An arginine stands on a loop of the target, a MarR-family DNA-binding transcriptional regulator from Rhodanobacteraceae, where it meets a glutamate of an antibody Fv. Around it, the site takes in two helices and a glycine-rich loop. Every structure and every effect on binding described here comes from computation rather than measurement.

Target sequence: MKHLSPTEASRIMFALLQKVRTSTGGGGQLSLAATATLFAAMKNPGELQFDLVKEVGGVTAAAISRQIDVLDGNTKTKAGESIPRLLQRNRANTSRVNNQIDLTPEGEAFAKEFAEYMNTLLERATR

Starting Fv: VH: EVQLVESGGGLIQPGGSLRLSCAASGFTFSEFYMSWVRQAPGKGLEWVSVIYNSGSTYYADSVKGRFTISRDNSKNTLYLQMSSLRAEDTAVYYCARILLLRLDYWGQGTMVTVSS VL: DIQMTQSPFTLSASVGDRVTITCRASQSIEGALNWYQQKPGKAPKLLIYAATSLKSGVPSRFSGSESGTDFTLTISSLQPEDFATYYCQQMRSKPYTFGQGTKVEIK

Residues are numbered sequentially along each chain, not by an antibody scheme. The loop arginine is target Arg85, and its partner is heavy Glu31. Heavy CDR3 lies against the target helix running from Pro105 to Glu113, while the light chain reaches the helix bearing Arg21 and the loops around Gly25 and Glu81. Each variant is compared with the parent, the best design up to that point.

Light Tyr49→Asn/Ser93→Val, in the framework and CDR3 respectively, is predicted to be severely damaging. In the parent, the tyrosine rests on target Glu113 and the serine only grazes target Ala79, Gly80 and Glu81. The variant cannot be placed reliably on the target, so either the lost ring or the new branched side chain could be responsible.

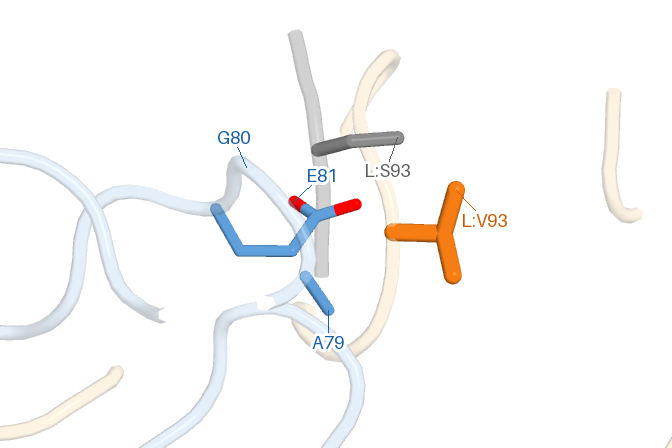
Light Ser93→Val beside target Ala79, Gly80 and Glu81, with the old side chain gray, the new one orange and the target's residues blue. Each close-up shows one of several predicted models, with close polar atoms joined by dashes; only those that persist from model to model count as bonds in the text.

With light Glu30→Val in CDR1, the modelled interaction gets stronger. The glutamate forms a salt bridge and a backbone hydrogen bond with target Arg21. Valine instead packs against that arginine and makes a backbone hydrogen bond to target Thr22, suggesting that nonpolar contact serves better here than charge pairing. The gain may also reflect wider adjustments: heavy Tyr33 now bonds to the backbone of target Ile83 and heavy Tyr58 meets target Gly80, although light Ala50 and Ser53 lose their contacts with this helix. This variant becomes the parent.

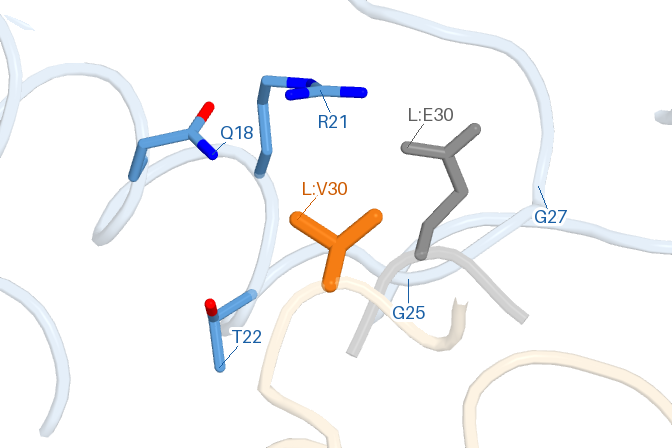
Light Glu30→Val with target Gln18, Arg21, Thr22, Gly25 and Gly27.

Heavy Phe32→Tyr/Ile98→Leu, in CDR1 and CDR3, makes the modelled interaction much weaker. The parent's phenylalanine lies against target Pro105 and Glu106, and its isoleucine just reaches Glu106. No dependable complex emerges for the variant. An added hydroxyl might crowd the helix, or altered branching might reshape CDR3, but the effects cannot be separated.

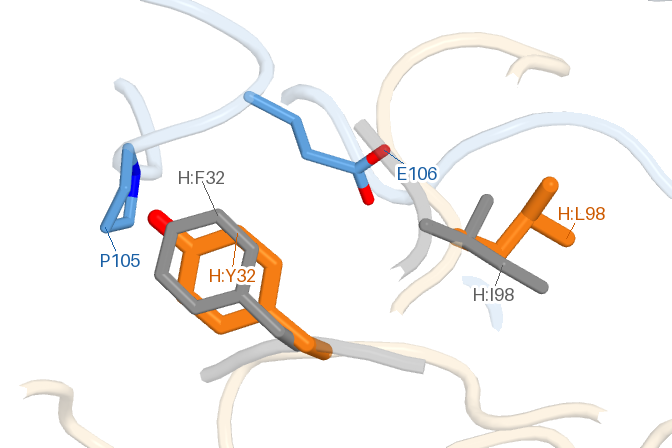
Heavy Phe32→Tyr/Ile98→Leu near target Pro105 and Glu106.

The pair heavy Phe32→Thr/light Val30→Thr, one in each CDR1, is predicted to be highly damaging. The first removes the ring from target Pro105 and Glu106, and the second replaces a methyl with a hydroxyl beside target Arg21. Both reduce nonpolar surface, a plausible cost, though the variant yields no trustworthy pose in which to check it.

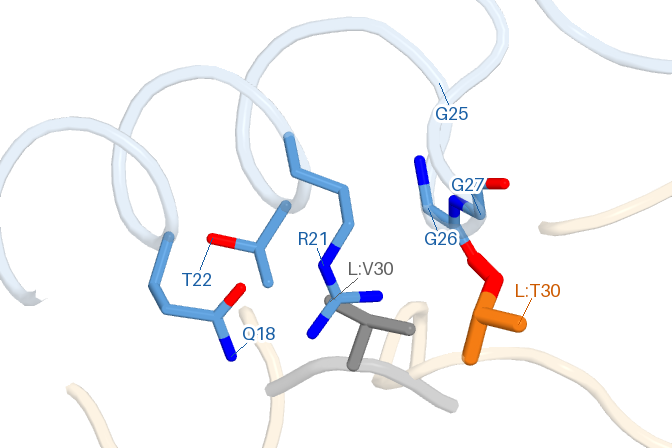
Light Val30→Thr with target Gln18, Arg21, Thr22 and Gly25 to Gly27.

For light Val30→Asn/Lys94→Thr, in CDR1 and CDR3, the modelled interaction weakens sharply. Asparagine only brushes target Arg21, Thr22 and Gly26, without valine's packing or backbone bond. Threonine, short and uncharged, gives up the lysine's salt bridge to target Glu81 and its hydrogen bonds to that loop. The Fv shifts, and the simultaneous loosening at two places probably explains the loss.

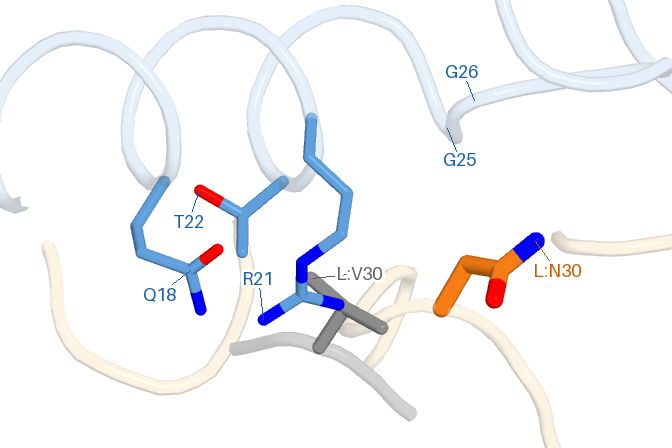
Light Val30→Asn with target Gln18, Arg21, Thr22, Gly25 and Gly26.

Heavy Glu31→Trp in CDR1 is predicted to do major damage. Glutamate pairs with target Arg85 while leaning on target Pro105, whereas the tryptophan variant has no credible placement. The indole cannot form the salt bridge and may also be too bulky for the space.

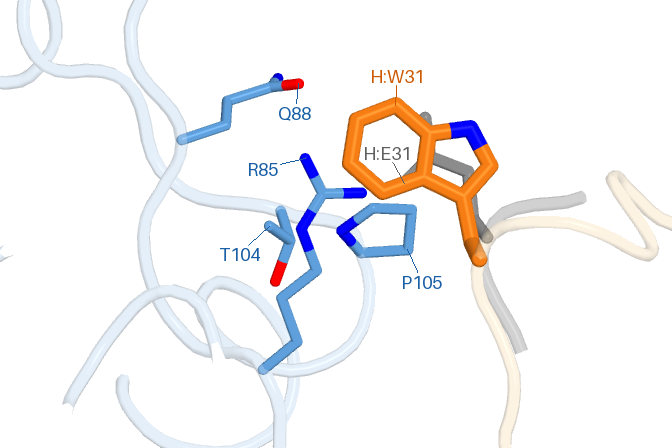
Heavy Glu31→Trp with target Arg85, Gln88, Thr104 and Pro105.

When heavy Leu100→Ile is made in CDR3, the modelled interaction becomes far weaker. Leucine nestles among target Pro84, Glu106, Ala109 and Phe110 and makes a backbone hydrogen bond to Glu106. With isoleucine, the position of the Fv is uncertain. Since the two are isomers, shape is the likely cause: branching next to the backbone may spoil the fit or strain the loop.

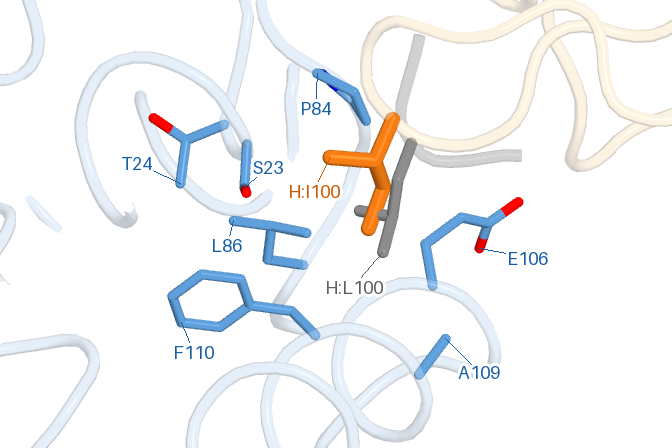
Heavy Leu100→Ile with target Pro84, Leu86, Glu106, Ala109 and Phe110.

Combining heavy Ile98→Leu/Leu100→Ile in the same loop is predicted to be very damaging. The exchange preserves composition, yet the leucine's fit between target Pro84 and Phe110 gives way to no reliable pose. The change at heavy 100 does comparable harm alone, so the one at heavy 98, on the fringe of target Glu106, offers no evident rescue.

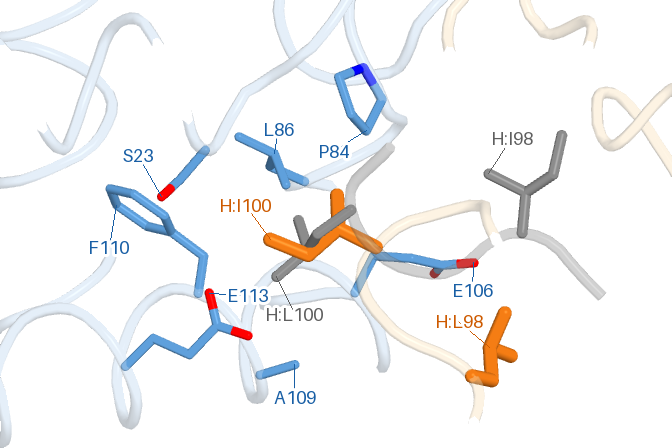
Heavy Ile98→Leu/Leu100→Ile with target Pro84, Leu86, Glu106, Ala109, Phe110 and Glu113.

Light Arg92→Tyr in CDR3 greatly weakens the modelled interaction. The arginine lies along target Gly25 and Gly26, hydrogen bonding to their backbone despite the like charge of nearby target Arg21. Tyrosine removes that potential repulsion but leaves the complex poorly defined. A flexible hydrogen-bond donor presumably follows the exposed backbone of a glycine loop better than a rigid ring does.

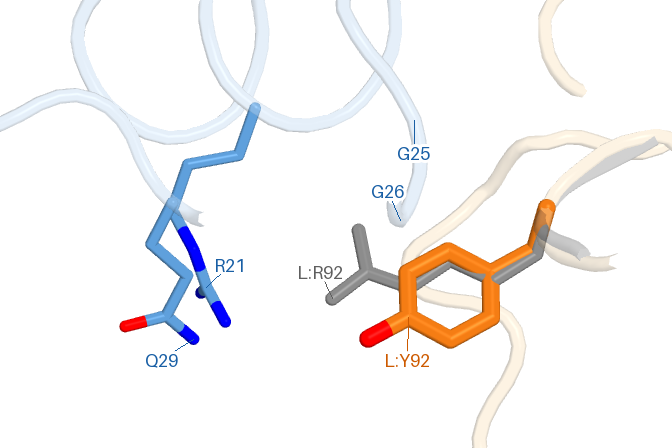
Light Arg92→Tyr, laid onto the parent's pose, with target Arg21, Gly25, Gly26 and Gln29.

Heavy Glu31→Asp in CDR1 is predicted to be tolerated, with essentially no net effect. The shorter acid keeps both the salt bridge to target Arg85 and the contact with target Pro105, although heavy Phe32 slips off that proline and heavy Tyr58 off target Gly80. Set beside the tryptophan result, this suggests that charge matters more than exact reach. The parent retains glutamate.

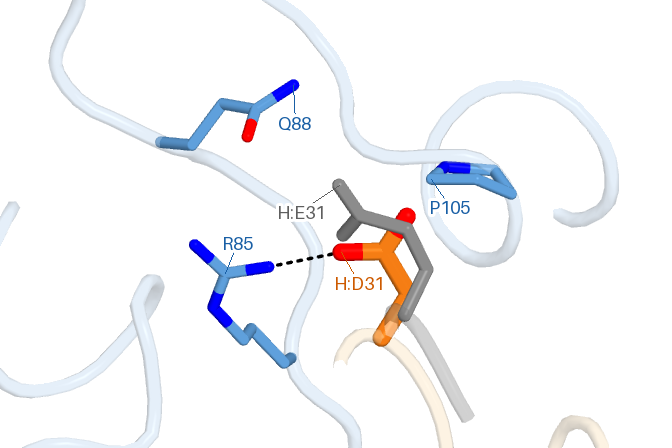
Heavy Glu31→Asp with target Arg85, Gln88 and Pro105.

Heavy Tyr33→Arg/Leu101→Ala, in CDR1 and CDR3, is predicted to be advantageous. Tyrosine packs against target Pro84 and Arg85 and hydrogen bonds to the backbone of that loop. Arginine gives up those bonds but stays against Pro84 and adds a salt bridge to target Glu106, spanning loop and helix. Alanine surrenders the leucine's packing on target Thr24 and Pro84 and only skims target Thr22 and Ser23. The new charge pair is an attractive explanation, but the smaller residue may also relieve crowding, and neither change is tested alone. Both pass into the new parent.

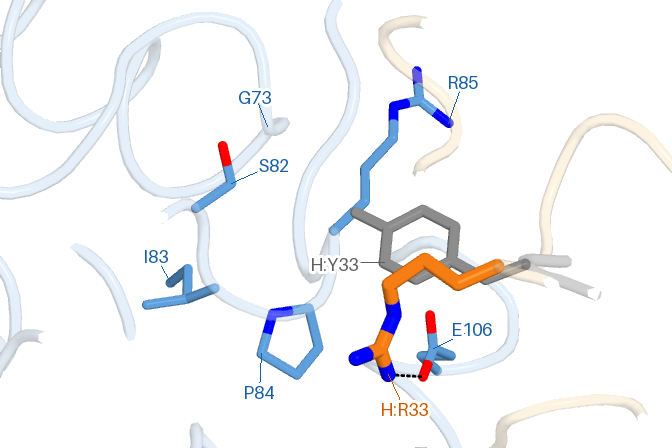
Heavy Tyr33→Arg with target Gly73, Ser82 to Arg85 and Glu106.

With heavy Tyr58→Phe/light Gly31→Asp, in heavy CDR2 and light CDR1, the modelled interaction gets substantially weaker. The tyrosine's faint contact with the target loop around Gly80 fades, while aspartate forms a salt bridge to target Lys19 where glycine only approached target Thr22. Meanwhile light Val30 loses its hold on target Arg21 and Thr22, and heavy Leu100 leaves target Pro84. The new contacts, which include heavy Tyr52 on target Ile83, apparently fail to repay those displaced.

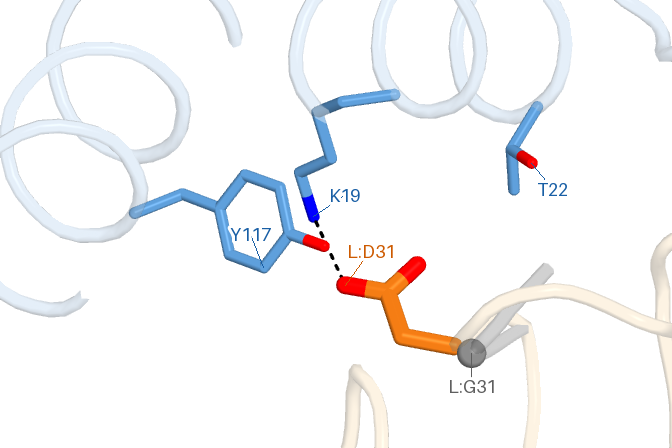
Light Gly31→Asp, with the old binder laid onto the new pose, beside target Lys19, Thr22 and Tyr117.

Heavy Leu99→Met in CDR3 is predicted to be damaging. Methionine covers target Glu106 and Ala109 just as leucine does, so the local contacts do not explain the result. Elsewhere, heavy Arg33 trades its salt bridge with target Glu106 for a backbone bond to target Ile83, and heavy Tyr52 stops packing on target Ser82. The cost may therefore be indirect.

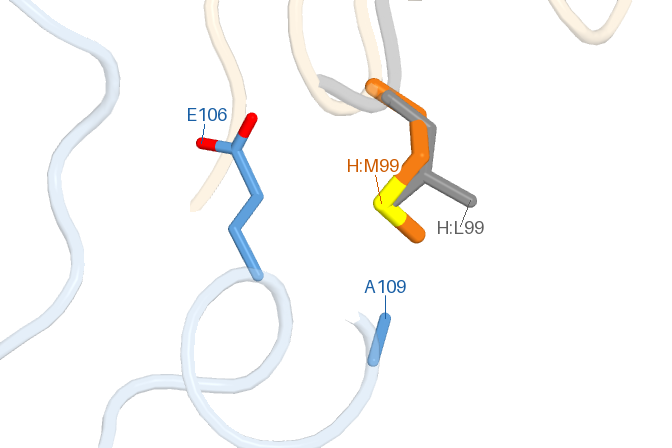
Heavy Leu99→Met with target Glu106 and Ala109.

Heavy Arg33→Phe/light Val30→Ile, one in each CDR1, leaves the modelled interaction much weaker. Phenylalanine cannot reproduce the salt bridge to target Glu106, and isoleucine adds bulk where valine meets target Arg21. No convincing pose is obtained, and the share of each change remains unknown.

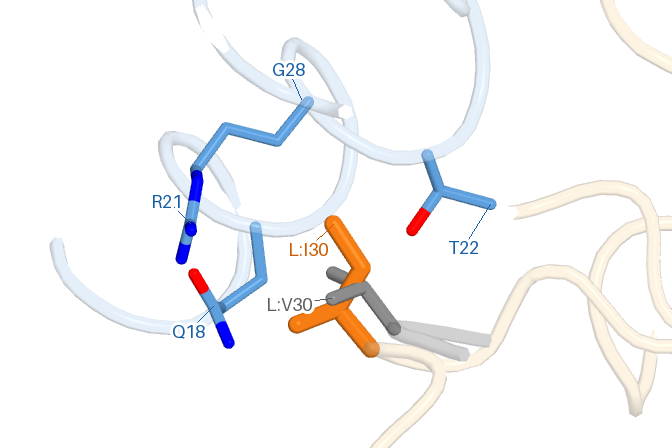
Light Val30→Ile with target Gln18, Arg21, Thr22 and Gly28.

The framework change light Tyr49→Trp is predicted to be tolerated, leaving the interaction about as it was. Both rings rest on target Glu113, so the larger surface seems to add nothing useful. The parent keeps tyrosine.

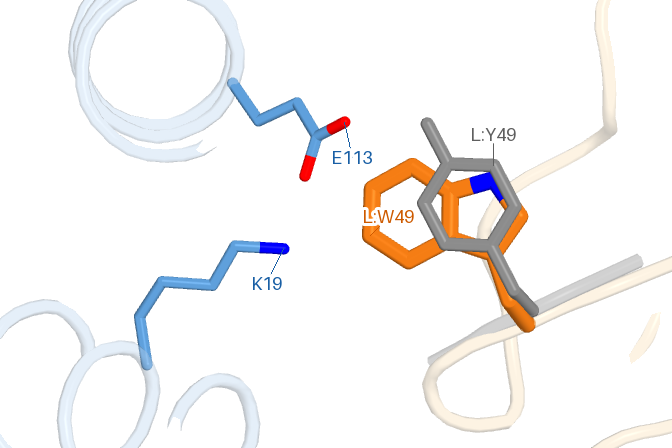
Light Tyr49→Trp with target Lys19 and Glu113.

The best design overall carries light Glu30→Val and heavy Tyr33→Arg/Leu101→Ala. Its predicted interaction is far stronger than that of the starting Fv, although the modelled interface is only moderately certain.

Final Fv: VH: EVQLVESGGGLIQPGGSLRLSCAASGFTFSEFRMSWVRQAPGKGLEWVSVIYNSGSTYYADSVKGRFTISRDNSKNTLYLQMSSLRAEDTAVYYCARILLARLDYWGQGTMVTVSS VL: DIQMTQSPFTLSASVGDRVTITCRASQSIVGALNWYQQKPGKAPKLLIYAATSLKSGVPSRFSGSESGTDFTLTISSLQPEDFATYYCQQMRSKPYTFGQGTKVEIK

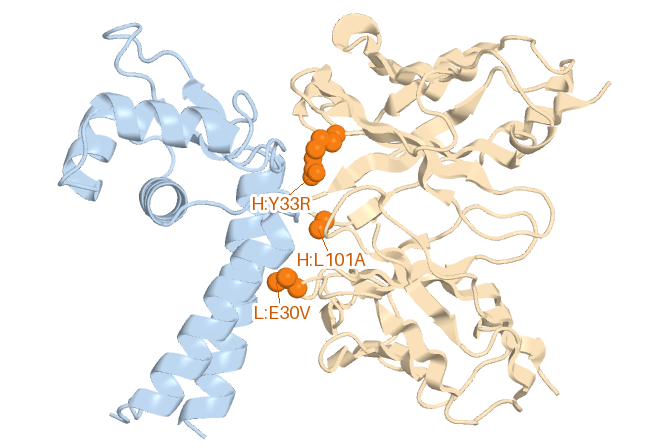
The whole final complex, with the target pale blue, the binder pale orange and the side chains that differ from the start as orange spheres.

For this target, the predictions favor a closely fitted nonpolar center surrounded by complementary charges. The center is leucine at heavy 100, between target Pro84 and Phe110, supported by leucine at heavy 99 and phenylalanine at heavy 32 along the helix. Around it, an acid at heavy 31 pairs with target Arg85, while heavy Arg33, heavy Arg102 and light Lys94 pair with target Glu106, Glu113 and Glu81, respectively. The arginine at heavy 33 is favored in company with alanine at heavy 101. The light chain is best served by valine at 30 against target Arg21, arginine at 92 along the glycine loop, and tyrosine or tryptophan at 49.

The predictions argue against bulky rings at heavy 31 and light 92, and against even the conservative isoleucine at heavy 100 or methionine at heavy 99. They also disfavor seeking salt bridges for their own sake, since removing the one to target Arg21 is predicted to help, while the one to target Lys19 arrives with the loss of established packing.